Researcher: The target is a BTB domain-containing protein from Hemiptera: MSSENQHFCLKWNHHQNTLVSLFSSLLDSNTFVDCTLAAGGKQIKAHKMILSACSPYFKEILLEHDDMHPIIILNSISFSELTAIVGFMYRGEVNVSQEMLPTFLKAANALQIKGLTNDEDTDGGDETDE

The starting design is an 83-residue minibinder: GEISVLIETPAGPYILRIDLSDIDKNKEIQYVKAILIKPDGSEEEITVRLKKLPRSREYVLGGGIIRADGRNYLFINIIELPQ

Backbone model:
Amino acid sequence: MSSENQHFCLKWNHHQNTLVSLFSSLLDSNTFVDCTLAAGGKQIKAHKMILSACSPYFKEILLEHDDMHPIIILNSISFSELTAIVGFMYRGEVNVSQEMLPTFLKAANALQIKGLTNDEDTDGGDETDE
Amino acid sequence: GEISVLIETPAGPYILRIDLSDIDKNKEIQYVKAILIKPDGSEEEITVRLKKLPRSREYVLGGGIIRADGRNYLFINIIELPQ
């Protein structure tokens, strides 16, 4: 019954780690950025694709506005909180002082940051049956 | 009640006035008319989106566009409904 038509699985070990490192590098060097986030009179440039993947709220806003490079003003969030949130989205972790933690988590909840919200973030943010 | 939100942009300060007395607290997303006060004092009516935060009295205010200096600015604010 068996045919000679075999399939081979070629696997790139550490593929996910490599891509995460690349995205973090692109953020740090402002390479391929297509969105600006502003808070407290300061700004960070970032990638719509990463923002949308990590936050349903950003995904909704960015899908509704087809600008090549939108500028998003985040009035209720400090620059320190914004920097920490962006760092978390790109790297999956962030160090936050005990003093900043309550306002950081409030900001992350308002932006629906996957991995930091209790209601909508269940396993990587995809709606999957288990 | 009515709230006022200061939105600082590179083109100057804007004030957004929103009457929240008639919003539906059961809706997750709703659109509300608001008055945008420009730096020169002139006013423009815009539509903004309110998204209810789960298990919270707070809403995320967004969806509005400020057009100035040949650029479009989006804004996001966290607000709480008056009691």
């Amino acid at each position: 019954m068996s045919s000679e038509n075999q399939h081979f699985c070629l696997k790139w070990n550490h593929h996910q780690n490599t891509l995460v490192s690349l995205f973090s590098s692109l953020l740090d060097s402002n390479t391929f950025v297509d969105c600006t986030l502003a808070a407290g009179g300061k700004q960070i440039k970032a990638h719509k694709m990463i923002l949308s993947a990590c936050s349903p709220y950003f995904k909704e806003i960015l899908l509704e506005h087809d600008d090549m490079h939108p500028i998003i003003i985040l009035n209720s969030i400090s620059f320190s909180e914004l920097t920490a949130i962006v760092g978390f989205m790109y790297r999956g972790e962030v160090n936050v002082s005990q003093e900043m933690l309550p306002t950081f988590l409030k900001a992350a909840n308002a932006l629906q940051i996957k991995g930091l919200t209790n209601d909508e973030d269940t396993d990587g943010g995809d709606e999957t049956d288990e | 009640g009515e709230i006022s939100v200061l939105i600082e942009t590179p083109a100057g300060p804007y004030i957004l006035r929103i009457d929240l007395s008639d919003i539906d607290k059961n809706k997750e997303i709703q659109y509300v008319k608001a008055i945008l006060i420009k730096p020169d004092g002139s006013e423009e009516e815009i539509t903004v989106r309110l998204k209810k935060l789960p298990r919270s009295r707070e809403y995320v205010l967004g969806g509005g566009i400020i057009r100035a200096d040949g650029r479009n600015y989006l804004f996001i604010n966290i607000i709480e409904l008056p009691q």

How does it sit?

Modeller: Every structure and binding outcome here is computed, with nothing measured. The binder's sixth strand pairs with target residues Ile71 to Asn75 through backbone hydrogen bonds, while neighbouring binder side chains reach the target's helices around Tyr57 and Ala110. This design is our first reference.

Researcher: Take binder mutations E8H, R55T and Y73W. Tyr73 rests on target Ile71 and Ile73, Glu8 grazes the target and Arg55 is free. What outcome would you anticipate?

Modeller: A large predicted decline. Trp73 keeps both partners, though binder Asn77 loses its hydrogen bond to target Asn75. These small changes don't explain the drop.

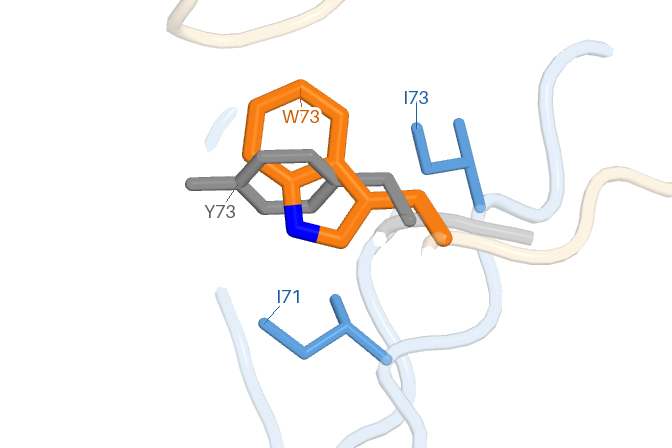
Y73W beside target Ile71 and Ile73, with old side chains gray, new ones orange and target residues blue. These views use one predicted model apiece and draw its polar contacts as dashes; the text follows the consensus of the predictions, so the two can differ.

Researcher: E28R, Y73R and N77F replace the free Glu28, that same tyrosine and the asparagine bonded to target Asn75. Stronger or weaker?

Modeller: Far weaker in prediction, with no reliable pose. Arginine may suit the greasy isoleucines poorly, and phenylalanine's ring cannot replace the hydrogen bond.

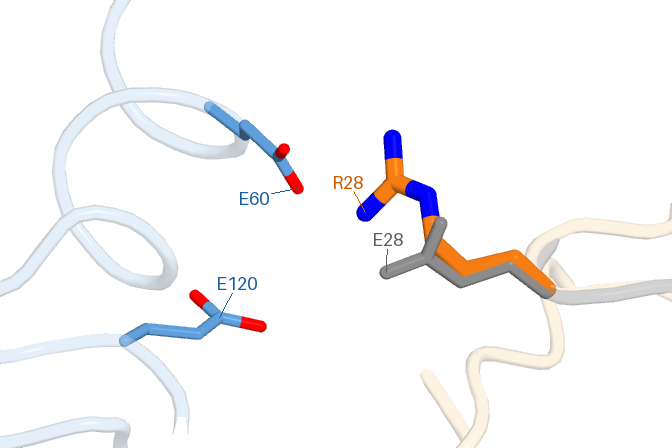
E28R overlaid on the reference pose, with target Glu60 and Glu120.

Researcher: Leu6 has a backbone hydrogen bond to target Asn75, while Ile7 and Leu61 only brush the target. Do L6E, I7F and L61A weaken binding?

Modeller: Yes, sharply, as modelled. Phe7 packs against target Ile73 and Asn75, and Ala61 against Tyr57, but Glu6 loses the bond. Resizing hydrophobic side chains may disturb the binder's sheet.

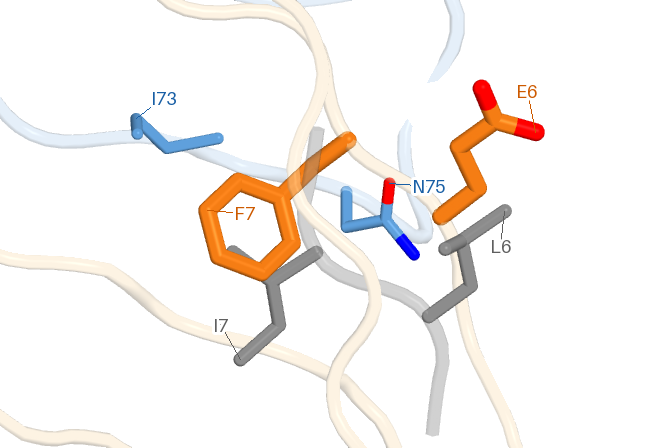
I7F and L6E with target Ile73 and Asn75.

Researcher: Arg49 forms a salt bridge with target Glu64, Ile76 nestles among target Tyr57, Ile72, Leu74 and Leu111, and Ile78 meets target Ser76 and Ala110. What would you expect from R49I, I76D and I78L?

Modeller: A steep predicted decline, and no dependable pose. Burying aspartate's charge in a hydrophobic pocket is probably costly, and isoleucine cannot form the salt bridge.

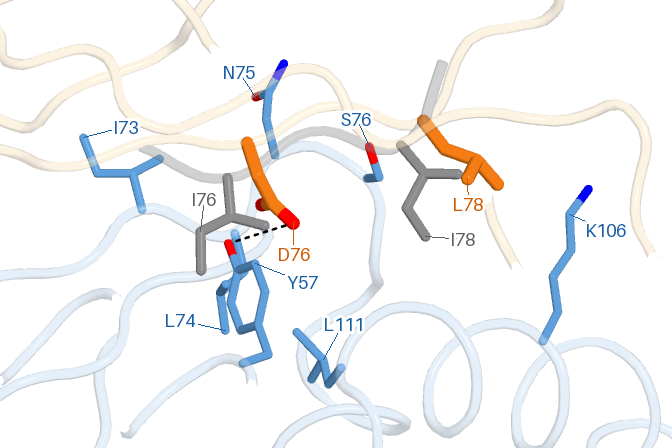
I76D and I78L with target Tyr57, Leu74, Ser76 and Leu111.

Researcher: Now E8V, E58N and L74E. Glu8 is peripheral, Glu58 pairs with target Lys106, and Leu74 lies against target His65 and Ile72. Stronger or weaker?

Modeller: Much weaker, by prediction. Glu74 keeps its packing and hydrogen-bonds to His65, but Asn58 loses the salt bridge. A charge beside Ile72 may cost more than the new bond repays.

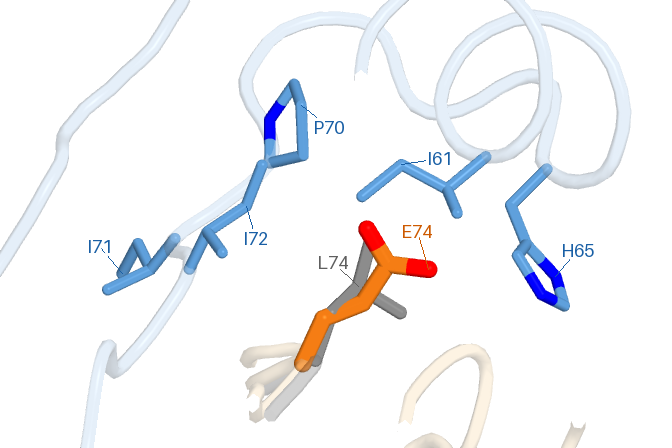
L74E with target His65, Pro70 and Ile72.

Researcher: Tyr31 skims target Glu64, Lys51 lies on target Tyr57 and Gln112, and Arg55 is free. Do Y31W, K51R and R55Y weaken binding?

Modeller: Yes, the prediction is weaker. Arg51 keeps only Tyr57. Binder Leu61 gains that tyrosine, but binder Val60 and Glu58 lose their partners, suggesting a poorer fit against the helices.

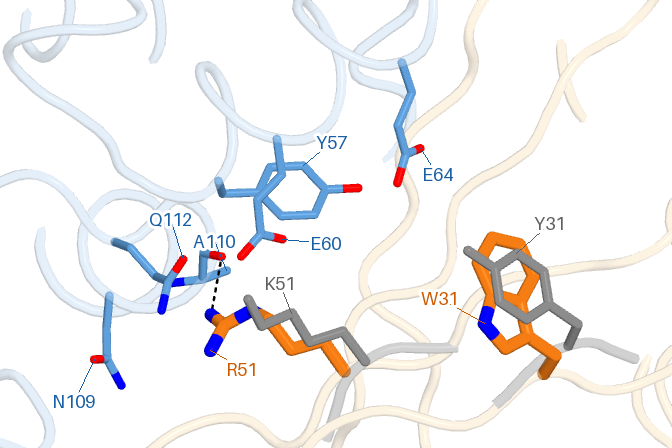
K51R and Y31W with target Tyr57, Glu64 and Gln112.

Researcher: R55Q and N77Q change that free arginine and the partner of target Asn75. What do you anticipate?

Modeller: A predicted improvement, so this candidate becomes the reference. Gln77 keeps the hydrogen bond, binder Ile7 now packs against Asn75 too, and Gln55 stays free. The longer amide may fit more comfortably, though either mutation could be responsible.

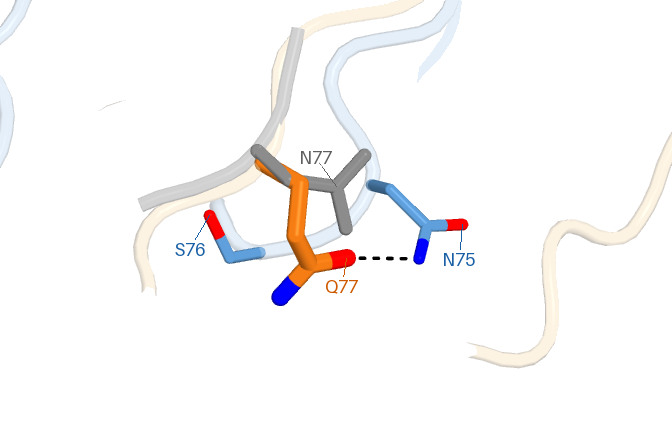
N77Q with target Asn75 and Ser76.

Researcher: Here Arg49 pairs with target Glu60, Gln77 bonds to target Asn75, and Glu8 remains peripheral. With E8I, R49Q and Q77E, stronger or weaker?

Modeller: Predicted to be far weaker. Glu77 adds a hydrogen bond to target Ser76, but Gln49 offers Glu60 only a neutral hydrogen bond. Losing positive charge beside that acidic helix plausibly hurts.

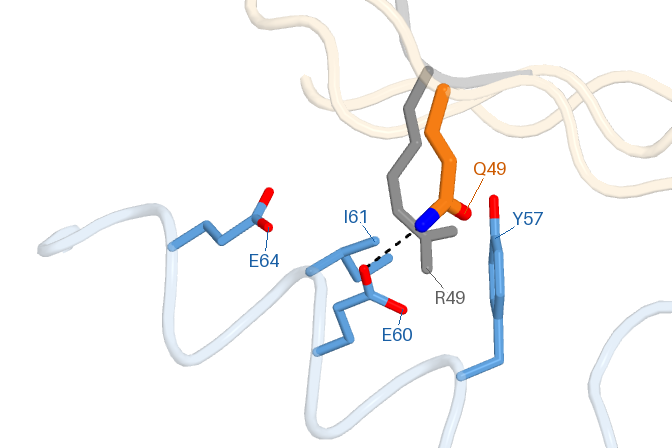
R49Q with target Glu60 and Glu64.

Researcher: Pro54 and Gly63 hardly reach the target, while Leu74 contacts target His65 and Ile72. Do P54S, G63S and L74Y weaken binding?

Modeller: No, they strengthen it in prediction, giving a new reference. Tyr74 extends to target Pro70 and hydrogen-bonds to Asp67, so a ring with a polar tip seems to suit this loop. The serines touch little. Binder Lys51 gains a salt bridge to target Glu60 and binder Leu61 settles on target Tyr57 and Ala110, although the Lys106 bridge goes.

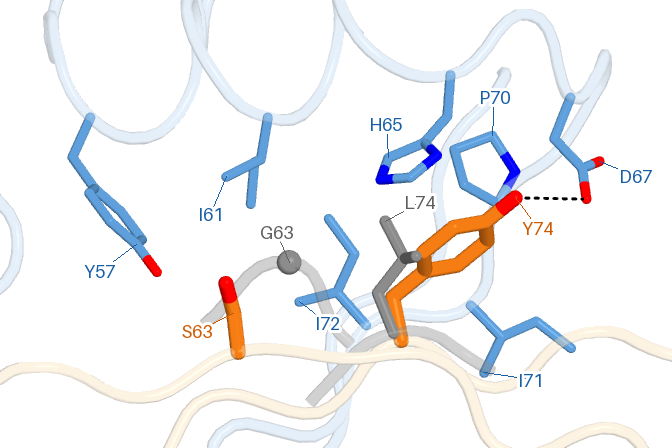
L74Y and G63S with target Tyr57, His65, Asp67 and Pro70.

Researcher: R49Y and Y74S replace that tyrosine and the arginine now bridging target Glu60 and Glu64. Your expectation?

Modeller: A large computed decline. The pose shifts, Tyr49 makes no salt bridges, and Ser74 retains only backbone bonds. Strand pairing apparently needs side-chain support.

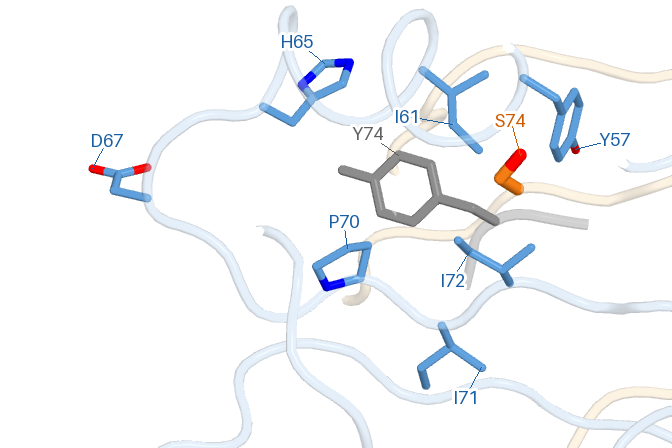
Y74S with target His65, Asp67, Pro70 and Ile72.

Researcher: Y14Q and S56T alter residues without lasting target contact. Stronger or weaker?

Modeller: Neither; the predictions are about equal, and the reference stays. Both new side chains remain off the interface, which probably explains it.

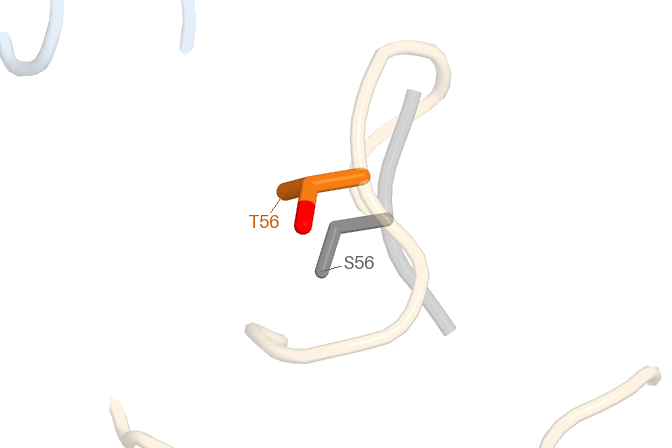
S56T, with no target residue close enough to draw.

Researcher: Arg71 grazes target Ile71, Tyr73 covers target Ile71 and Ile73, and Ile76 fills the pocket by target Tyr57. Do R71W, Y73I and I76Y weaken binding?

Modeller: Yes, greatly, in prediction, and no convincing pose emerges. Tyrosine may be too big for the pocket, though its neighbours change too.

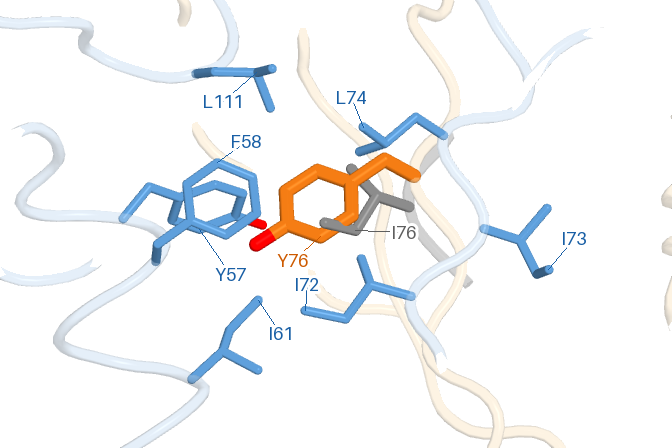
I76Y with target Tyr57, Phe58, Ile61, Ile72 and Leu74.

Researcher: What about L6V and E43K? Leu6 bonds to target Asn75 through its backbone, and Glu43 is free.

Modeller: Essentially no predicted change, so neither is kept. Val6 preserves the bond, which needs no particular side chain, and Lys43 stays clear.

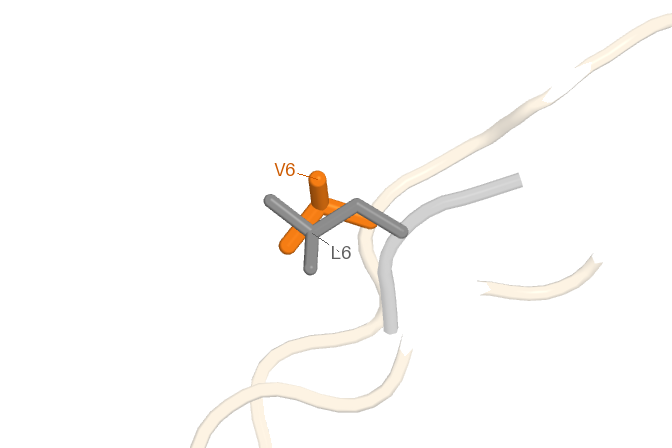
L6V, with no target residue near enough to show.

Researcher: Ser63 lightly touches target Tyr57, and Phe75 target Ile73. With S63A and F75L, stronger or weaker?

Modeller: Much weaker, as computed. Leu75 packs against target Ile73 and Asn75, and Ala63 touches nothing steadily. Despite gains elsewhere, binder Leu61 and Ile65 lose their packing, hinting that the original pair positions the fifth strand.

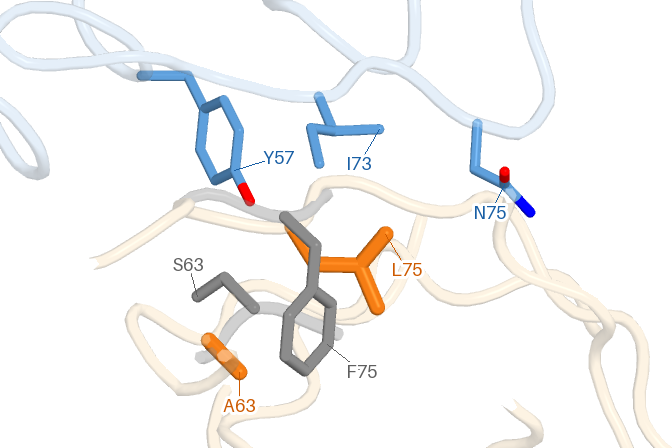
F75L and S63A with target Tyr57, Ile73 and Asn75.

Researcher: Ser4 and Leu16 are off the interface, and Glu8 skims target Ile73 and Asn75. Do S4V, E8N and L16V weaken binding?

Modeller: No, predicted binding looks unaffected, and the reference stands. Asn8 is just as marginal, and the valines stay away from the target.

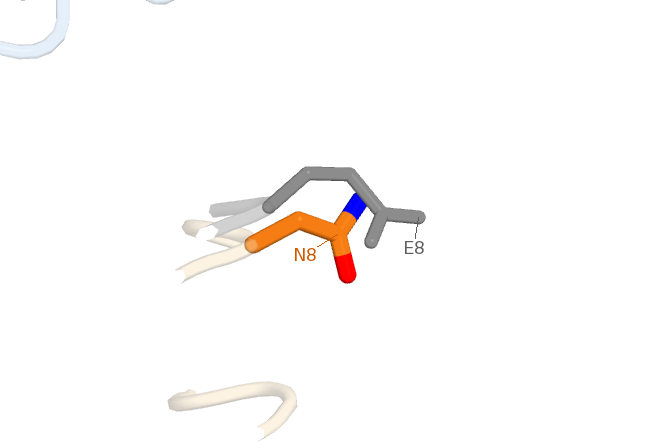
E8N, with no target residue within drawing range.

Researcher: Consider L6Q, K25L and E80D. Only Leu6 has a steady contact, its backbone bond to target Asn75. What would you anticipate?

Modeller: A predicted improvement, making this the reference. Gln6 keeps the bond, Leu25 is free, and Asp80 forms a salt bridge with target Lys106. Binder Tyr59 also hydrogen-bonds to target Asn109 and Ala110's backbone. The shorter acid may help anchor this helix, but it isn't tested alone.

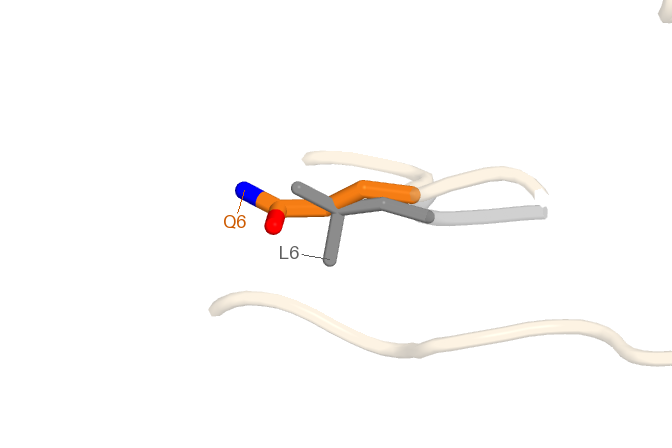
L6Q, with no target residue close enough to appear.

Researcher: E8N, P39A and T47E change the peripheral Glu8 and two free residues. Stronger or weaker?

Modeller: Neither; about equal in prediction, so the reference holds. The new residues add no firm contact, and binder Tyr59 loses its bond to target Ala110 at little apparent cost.

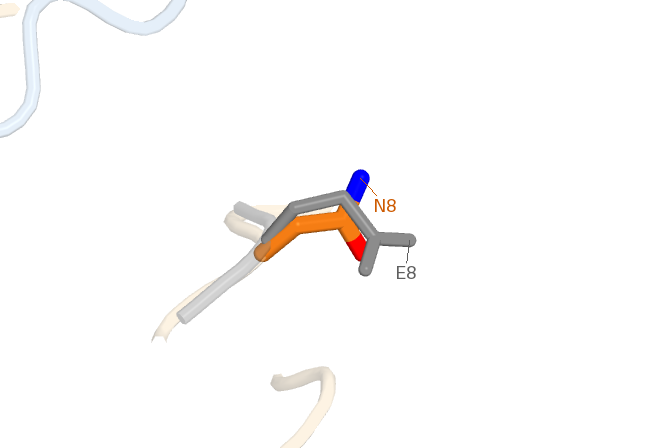
E8N, with no target residue nearby to draw.

Researcher: Leu61 sits on target Tyr57 and Ala110, and Tyr73 on target Ile71 and Ile73. Do L61F and Y73E weaken binding?

Modeller: Yes, heavily, by prediction, leaving no trustworthy pose. Phenylalanine may crowd the helices, while glutamate puts charge on a hydrophobic patch.

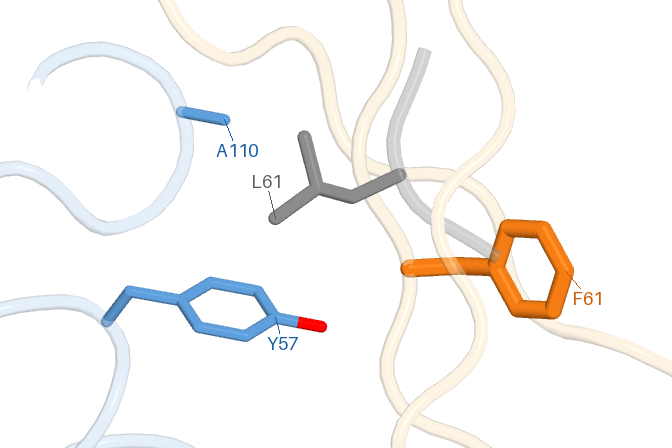
L61F overlaid on the reference pose, with target Tyr57 and Ala110.

Researcher: Which design comes out best?

Modeller: The one carrying L6Q, K25L, P54S, R55Q, G63S, L74Y, N77Q and E80D. It has a confidently modelled interface and is predicted to bind far better than the start: GEISVQIETPAGPYILRIDLSDIDLNKEIQYVKAILIKPDGSEEEITVRLKKLSQSREYVLGSGIIRADGRNYYFIQIIDLPQ

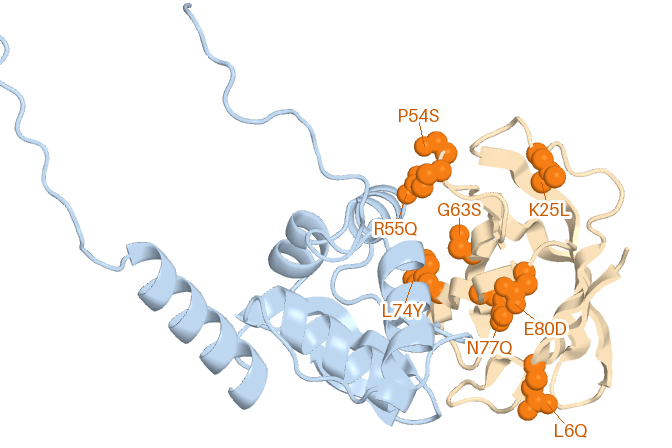
The final complex, with the target pale blue, the binder pale orange and changed side chains as orange spheres.

Researcher: What does this target want from a binder?

Modeller: The predictions favor a strand paired with target Ile71 to Asn75. Along it, they favor binder Tyr73 over the target's isoleucines, Tyr74 reaching the His65 to Pro70 loop, a compact hydrophobe like Ile76 in the pocket, a neutral amide at 77, and Ile78 against target Ala110. Around it, they favor binder Leu61 on target Tyr57, Arg49 and Lys51 facing the acidic helix, and Asp80 near target Lys106.

Since mutations come in groups, individual roles remain inferences. Still, the predictions argue against charge on the hydrophobic patches, larger rings at binder positions 61, 73 or 76, a small residue at 74, and losing the positive charge at 49.